Fitting a nanobody to a fragment of acetyl-coenzyme A synthetase

A surface that mixes exposed strand backbone, charged side chains and greasy patches poses a chemical problem: a binder must cover the nonpolar parts while replacing the hydrogen bonds that the polar parts made with water. The site here was such a surface, on what may be a single domain of acetyl-coenzyme A synthetase from Stegodyphus dumicola. All the structures and binding effects described came from computer prediction, and none from experiment.

Target sequence: MQHPAVHEVAVVGAPDPLRGAKVKAYVVLQDGWEATETLVRELQQHAKRLTAPYKYPREIEFVHTLPKTFSGKVKRDILRKHAENGEGSWE

Starting nanobody sequence: DVQLVESGGGVVQPGGSLRLSCVASGYDIRLLTVGWYRQAPGKEREKVAHIYSGGNTKYADSAKGRFTISRDESKNTVYLQMNSLRPEDTAAYYCRALDIQNANSYWGQGTLVTVSS

Modelled complex:
């Protein structure tokens, strides 16, 4: 997801009661951008224009940092567990 | 390691307001997704609102327009401002934190809200 507001993004599958799974994005914002619901909708619309309608992130969580290994690789297993523990999110 | 202490519950008349506080210790609240849950007698616990670690928020339909979740990073505290309270909002309210670094979750012990005429 290339957008001026996005510094870093990690995308994982997350549980969804209606569909079994959904796309969730964890986004670190560039300096000077505010974590607003308007920005969430803007990023979703941006992603929706660039991919199939059901592949865009249905949930966006802004974070200050992503969990990483010592080598700098994003720990996607941690993000999946985080998303699972947030089961019941509102989309 | 993370401890959450809720406060601000009480008895209020319908139409009244309450502000719940959740004070976190042992961890920086900017690294936590924090949510408010509630459980009325005989009902399942339900999500009310949450604030993601980066600051964006979500609300249950039952809370939207009446409740506001916010945080004060200098006090390591998350708030739930509850306006236009109704008898059906009567419940024990619980704070829950979820850590992005390890996916662990933590619960507070709860604060009771009673809305009655």
């Amino acid at each position: 997801m290339q957008h001026p507001a996005v510094h870093e993004v990690a995308v994982v599958g997350a549980p969804d009661p209606l569909r079994g799974a959904k796309v969730k994005a964890y986004v670190v914002l560039q300096d000077g951008w505010e974590a607003t619901e308007t920005l969430v909708r803007e990023l979703q619309q941006h992603a929706k224009r660039l991919t199939a309608p059901y592949k865009y992130p249905r949930e966006i969580e802004f974070v200050h940092t992503l969990p990483k290994t010592f080598s700098g690789k994003v720990k996607r297993d941690i993000l999946r567990k985080h998303a699972e523990n947030g089961e019941g999110s509102w989309e | 390691d993370v401890q959450l202490v809720e406060s601000g519950g009480g008895v209020v008349q319908p139409g009244g307001s309450l502000r719940l506080s959740c004070v976190a210790s042992g961890y920086d609240i900017r690294l936590l997704t924090v949510g408010w849950y509630r459980q009325a007698p005989g009902k399942e616990r339900e999500k009310v609102a949450h604030i993601y670690s980066g600051g964006n928020t979500k609300y249950a339909d039952s809370a939207k327009g009446r409740f506001t979740i916010s945080r004060d990073e200098s006090k390591n505290t998350v708030y739930l401002q509850m306006n236009s309270l109704r008898p059906e909002d009567t419940a024990a309210y619980y704070c829950r934190a979820l850590d992005i670094q390890n996916a662990n979750s933590y619960w507070g012990q709860g604060t009771l809200v009673t809305v009655s005429s």

Residues are numbered sequentially along each chain, without an antibody numbering scheme. At the outset, the nanobody's CDR2 loop lay along the target strand containing Ile60, Glu61 and Phe62. CDR3 met the target helix bearing His82 and Asn85, and framework residues gathered around target Trp90. Each candidate carried substitutions in the nanobody and was compared with the incumbent, the best design up to that point.

The first candidate combined Arg30→Glu in CDR1 with Asn56→Asp in CDR2, and predicted binding was much weaker. Arg30 had only grazed target His64, whereas Asn56 had lain against target Val40 and Phe62 and hydrogen-bonded to the backbone of Ile60 and Phe62. The candidate could not be placed reliably, so its contacts were unknown. Aspartate lacks asparagine's donor group, and the site was already acidic, but neither substitution could be singled out.

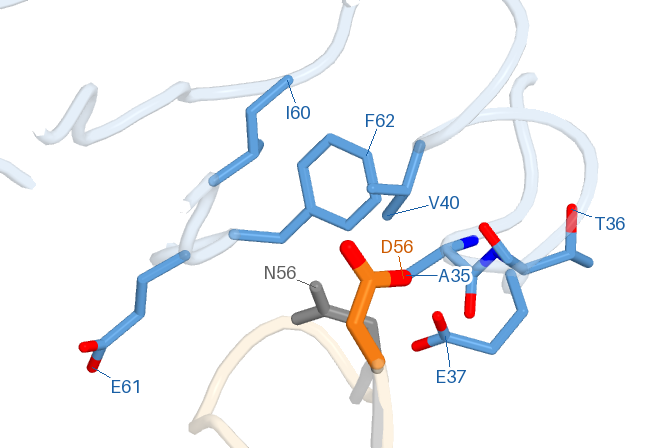
Asn56→Asp laid onto the earlier pose near target Val40, Ile60 and Phe62, with the old side chain gray, the new one orange and target residues blue. The close-ups each come from a single predicted structure, whose polar contacts are dashed; the discussion ignores those that don't recur across predictions.

With Ser53→Val in CDR2, the nanobody was expected to be a weaker binder. Valine kept the main-chain hydrogen bond to target His64 and added packing against Val63 and His64, while further contacts appeared elsewhere. These gains did not explain the result, so the starting design stayed in place despite the richer interface.

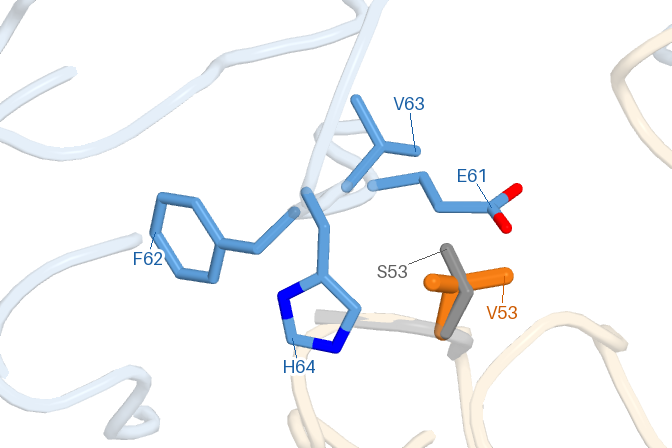
Ser53→Val beside target Val63 and His64.

Tyr52→Ser in CDR2, together with Ala103→Gly in CDR3, gave stronger predicted binding. Tyr52 had hydrogen-bonded to target Glu59; serine instead bonded to the backbone of target Phe62, still touching Glu61. Gly103 gave up alanine's packing on target Lys81 and His82 but kept its main-chain bond to Asn85. Nanobody Asn104 gained a hydrogen bond to target Lys81, and Ser53 now bonded to the backbone of target His64. Smaller side chains may have let both loops settle closer, though the credit could not be divided. This became the incumbent.

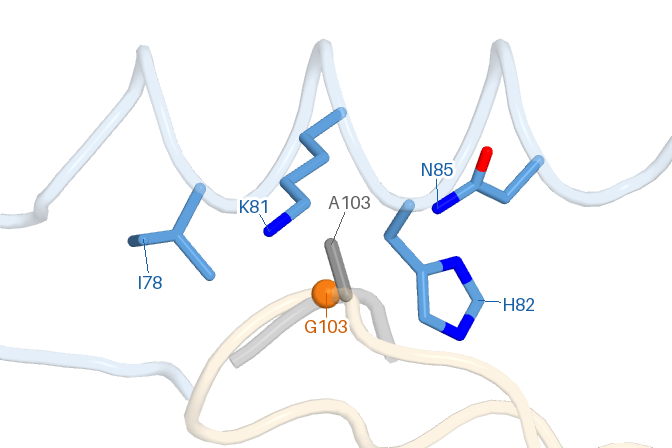
Ala103→Gly beside target Lys81, His82 and Asn85.

The next candidate paired framework Lys58→Met with CDR3 Leu98→Tyr and was expected to be a weaker binder. Methionine lost lysine's packing on target Trp90. Leucine had covered target His82 and Asn85, but tyrosine kept only His82, and nanobody Arg96 lost its bond to the Asn85 backbone. Either substitution might have loosened the fit, and neither was kept.

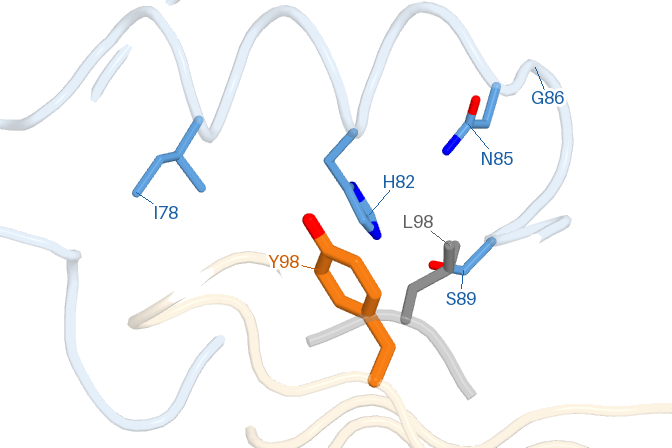
Leu98→Tyr near target His82 and Asn85.

His50→Ile, at the base of CDR2, left predicted binding about the same. Both residues rested on target Trp90, suggesting that this position mainly supplied a surface for the indole ring. Nanobody Lys47 gained a bond to the target Glu87 backbone, while Ala60 lost contact with the tryptophan. The incumbent stood.

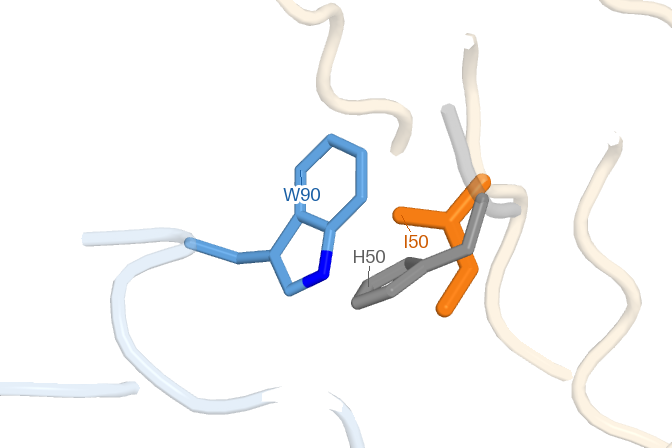
His50→Ile against target Trp90.

Predicted binding became stronger with Asn56→Gln. Glutamine preserved the hydrogen bonds to the backbone of target Ile60 and Phe62 and the packing on Phe62, while dropping a contact with Ala35. Its extra methylene may have let the amide meet the strand more comfortably, although no new contact demonstrated this. The substitution was carried forward.

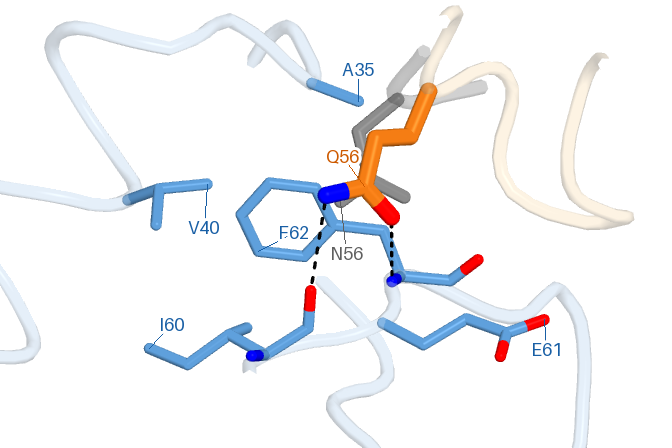
Asn56→Gln beside target Ile60 and Phe62.

Gln101→Leu in CDR3 made no appreciable difference to predicted binding. Glutamine had brushed target Thr65, Pro67 and Ile78, and leucine sat more firmly on Pro67. That nonpolar contact was apparently too peripheral to matter, and glutamine stayed.

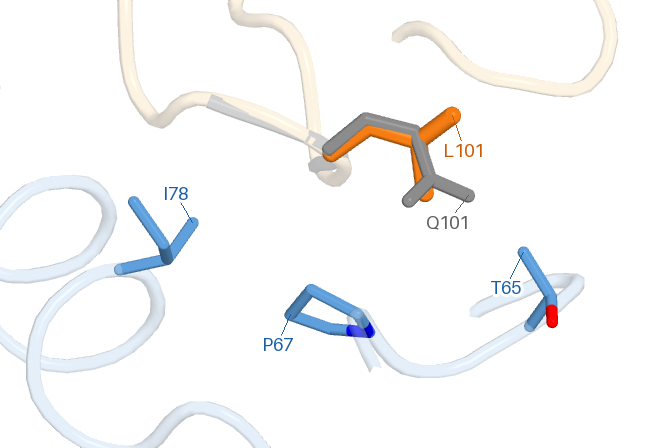
Gln101→Leu near target Thr65, Pro67 and Ile78.

Ser53→His produced a candidate expected to be a much weaker binder. Histidine leaned on target Val63 in place of serine's hydrogen bond to the His64 backbone, and neighboring nanobody Ser52 lost its bond to the target Phe62 backbone. The ring probably disturbed the close approach of loop and strand.

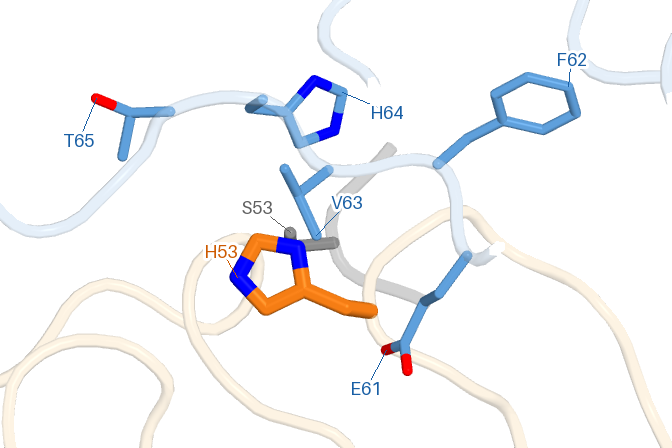
Ser53→His beside target Val63 and His64.

After Asn104→Gly in CDR3, predicted binding was much weaker. Glycine had no side chain to replace the hydrogen bond to target Lys81. Nanobody Gly103 also lost its bond to target Asn85, and distant Gln56 lost both bonds to the target strand. New contacts, including a salt bridge from nanobody Lys58 to target Glu59, evidently did not compensate. Two consecutive glycines may have left the loop too flexible.

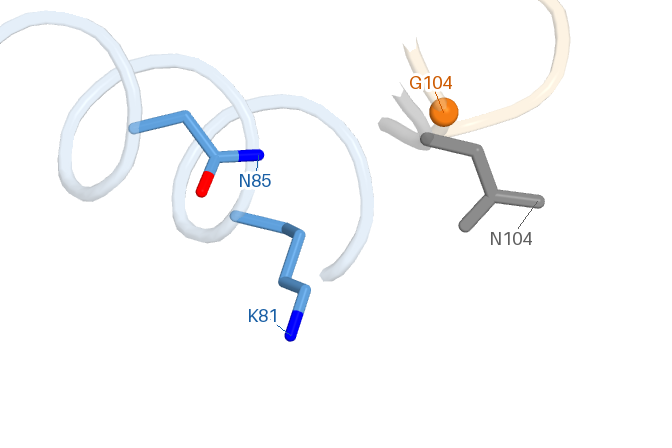
Asn104→Gly near target Lys81 and Asn85.

Gln56→Phe was combined with Gly103→Ala, and the result was expected to be a much weaker binder. Phenylalanine lay on target Val40, Glu59 and Ile60, but its ring could not reproduce the amide's hydrogen bonds. Ala103 lacked the bond to target Asn85 and only skimmed Ile78. The whole nanobody shifted, separating its Thr33 and Ser52 from target Glu61. Alanine had bonded to Asn85 in the starting design, which cast suspicion on the phenylalanine without isolating it.

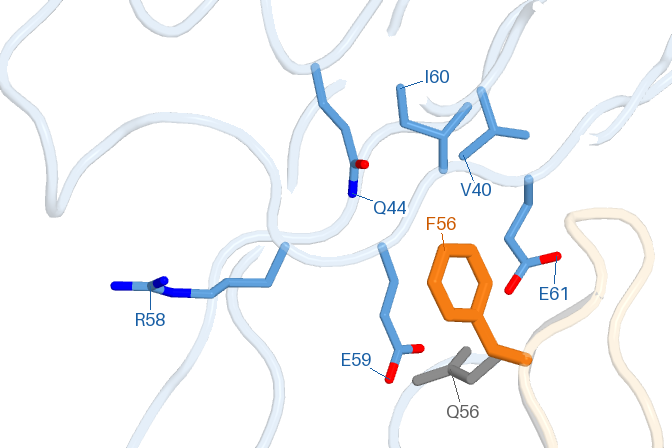
Gln56→Phe near target Val40, Glu59 and Ile60, with the old binder laid onto the new pose.

Ser53→Tyr weakened predicted binding. Tyrosine spread over target Phe62, Val63 and His64, but serine's hydrogen bond disappeared, as did those from nanobody Ser52 and Gly54 to the target Phe62 backbone. Added packing seemed a poor exchange for pairing with the strand. Size alone did not set the predicted penalty, since the smaller histidine had fared worse.

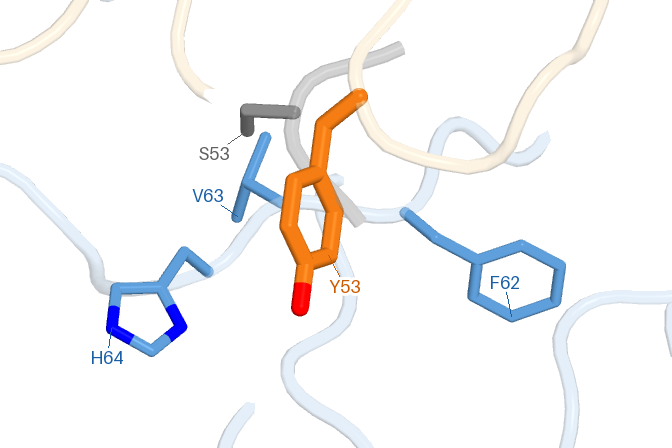
Ser53→Tyr across target Phe62, Val63 and His64.

With Asn104→Glu, predicted binding was essentially unchanged. The hydrogen bond to target Lys81 became a salt bridge, whose attraction may have been offset by the cost of stripping water from two charges. Taken with the glycine result, this suggested that a polar partner for the lysine mattered more than charge. Asparagine was retained.

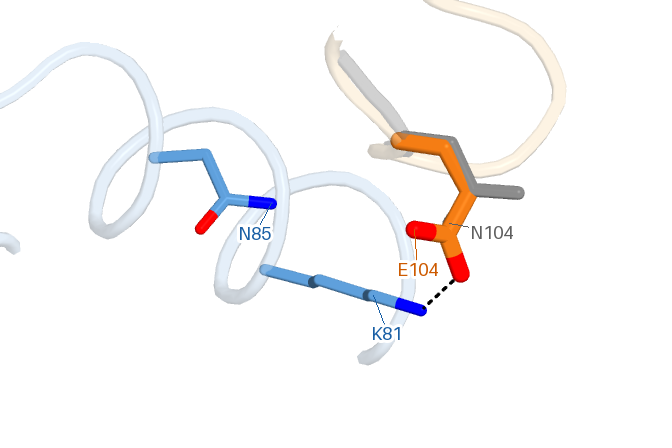
Asn104→Glu beside target Lys81 and Asn85.

A candidate carrying Thr33→Tyr in CDR1 and Ser53→Thr was expected to be a much weaker binder. Tyr33 pressed against target Glu61 and His82 but lost threonine's hydrogen bond to Glu61. Thr53 preserved the bond to the target His64 backbone. Crowding the glutamate without bonding to it was a plausible cause, but threonine at 53 was branched like the earlier valine and could also have contributed.

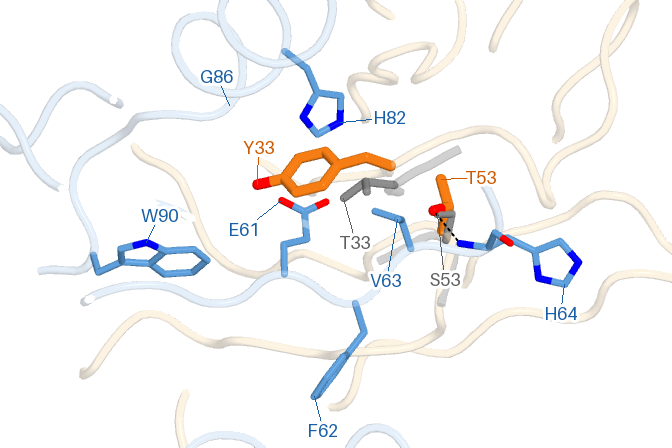
Thr33→Tyr and Ser53→Thr near target Glu61, His64 and His82.

Predicted binding held level with Arg30→Gln. Glutamine lay against target His64 just as arginine had, suggesting that this contact needed some length of side chain but no positive charge. The incumbent was unchanged.

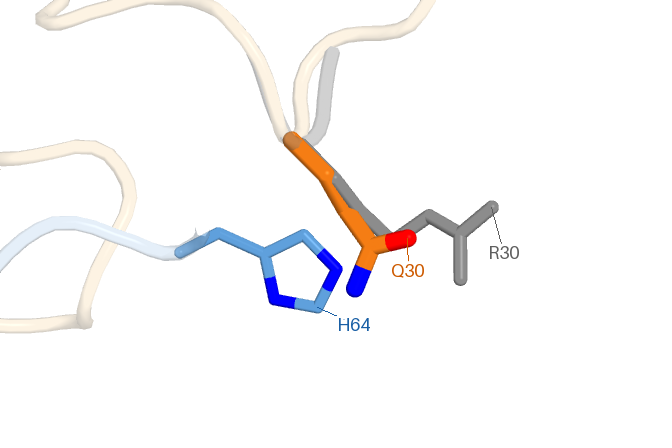
Arg30→Gln against target His64.

Arg30→Ser and Gly103→Val together made predicted binding much weaker. The short serine hardly reached target His64. Valine wedged against target Ile78 and Lys81, while the main-chain bond to Asn85 and the bond from nanobody Asn104 to target Lys81 both vanished. Bulk at 103 probably held the loop off the helix, though the serine's share remained unknown.

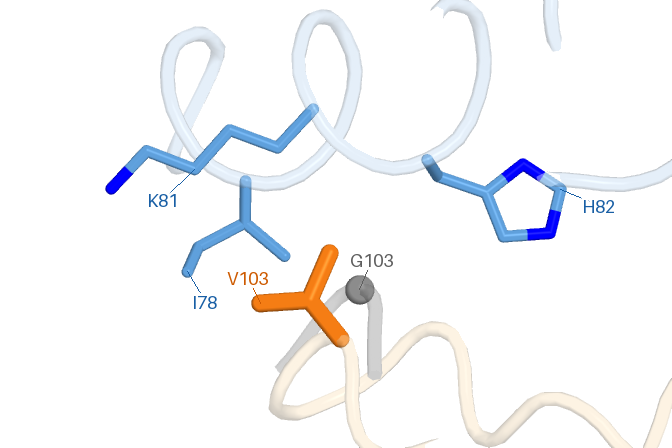
Gly103→Val against target Ile78, Lys81 and His82.

Gly55→Leu in CDR2 yielded a candidate expected to be a stronger binder, and it became the incumbent. Both residues made only glancing contact with target Ala35, so the contacts offered no explanation. An effect on the loop's shape or flexibility was possible but unproven.

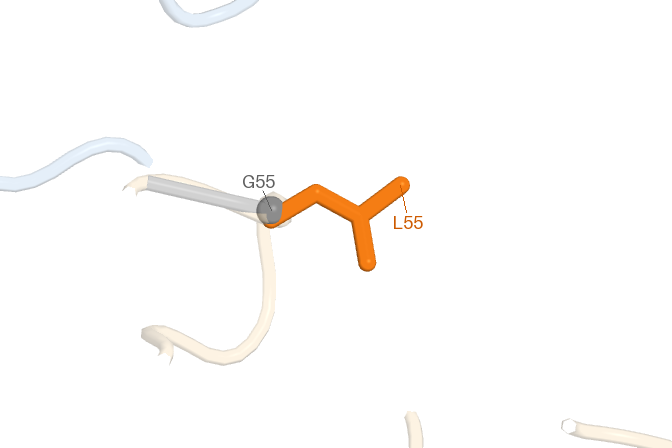
Gly55→Leu, with no target residue close enough to be drawn.

The best design overall carried Tyr52→Ser, Gly55→Leu, Asn56→Gln and Ala103→Gly. Its predicted binding was much stronger than that of the starting nanobody, and its interface was modelled with confidence.

Final nanobody sequence: DVQLVESGGGVVQPGGSLRLSCVASGYDIRLLTVGWYRQAPGKEREKVAHISSGLQTKYADSAKGRFTISRDESKNTVYLQMNSLRPEDTAAYYCRALDIQNGNSYWGQGTLVTVSS

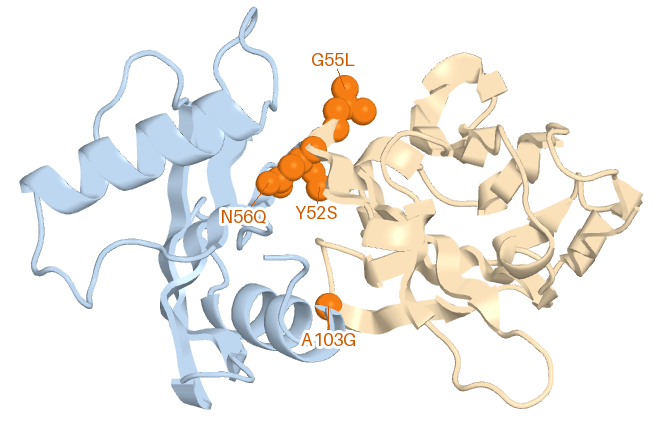
The whole final complex, with the target pale blue, the nanobody pale orange and side chains that differ from the start as orange spheres.

Above all, the predictions favored hydrogen bonding to the target backbone from Ile60 to His64. In the nanobody this meant small serines at 52 and 53, the main chain of Gly54, and an amide at 56, preferably glutamine, supported by Thr33 bonding to target Glu61. Leucine was favored at 55 for reasons that remained unclear. At the target helix, the predictions favored glycine at nanobody position 103, close to target Asn85, and a polar side chain at 104 for target Lys81. Nanobody Leu98 and Ile100 supplied nonpolar cover around target His82, while Lys47, His50, Lys58 and Ala60 surrounded target Trp90, although several of these were never varied alone. Conservative or peripheral substitutions at nanobody positions 30, 50 and 101 made little predicted difference. The things to avoid were branched or aromatic residues at 53, glycine at 104 and, less certainly because they came in paired substitutions, bulk at 33, 98 or 103 and loss of the amide at 56. Extra packing was not favored when it cost a hydrogen bond to the strand or helix.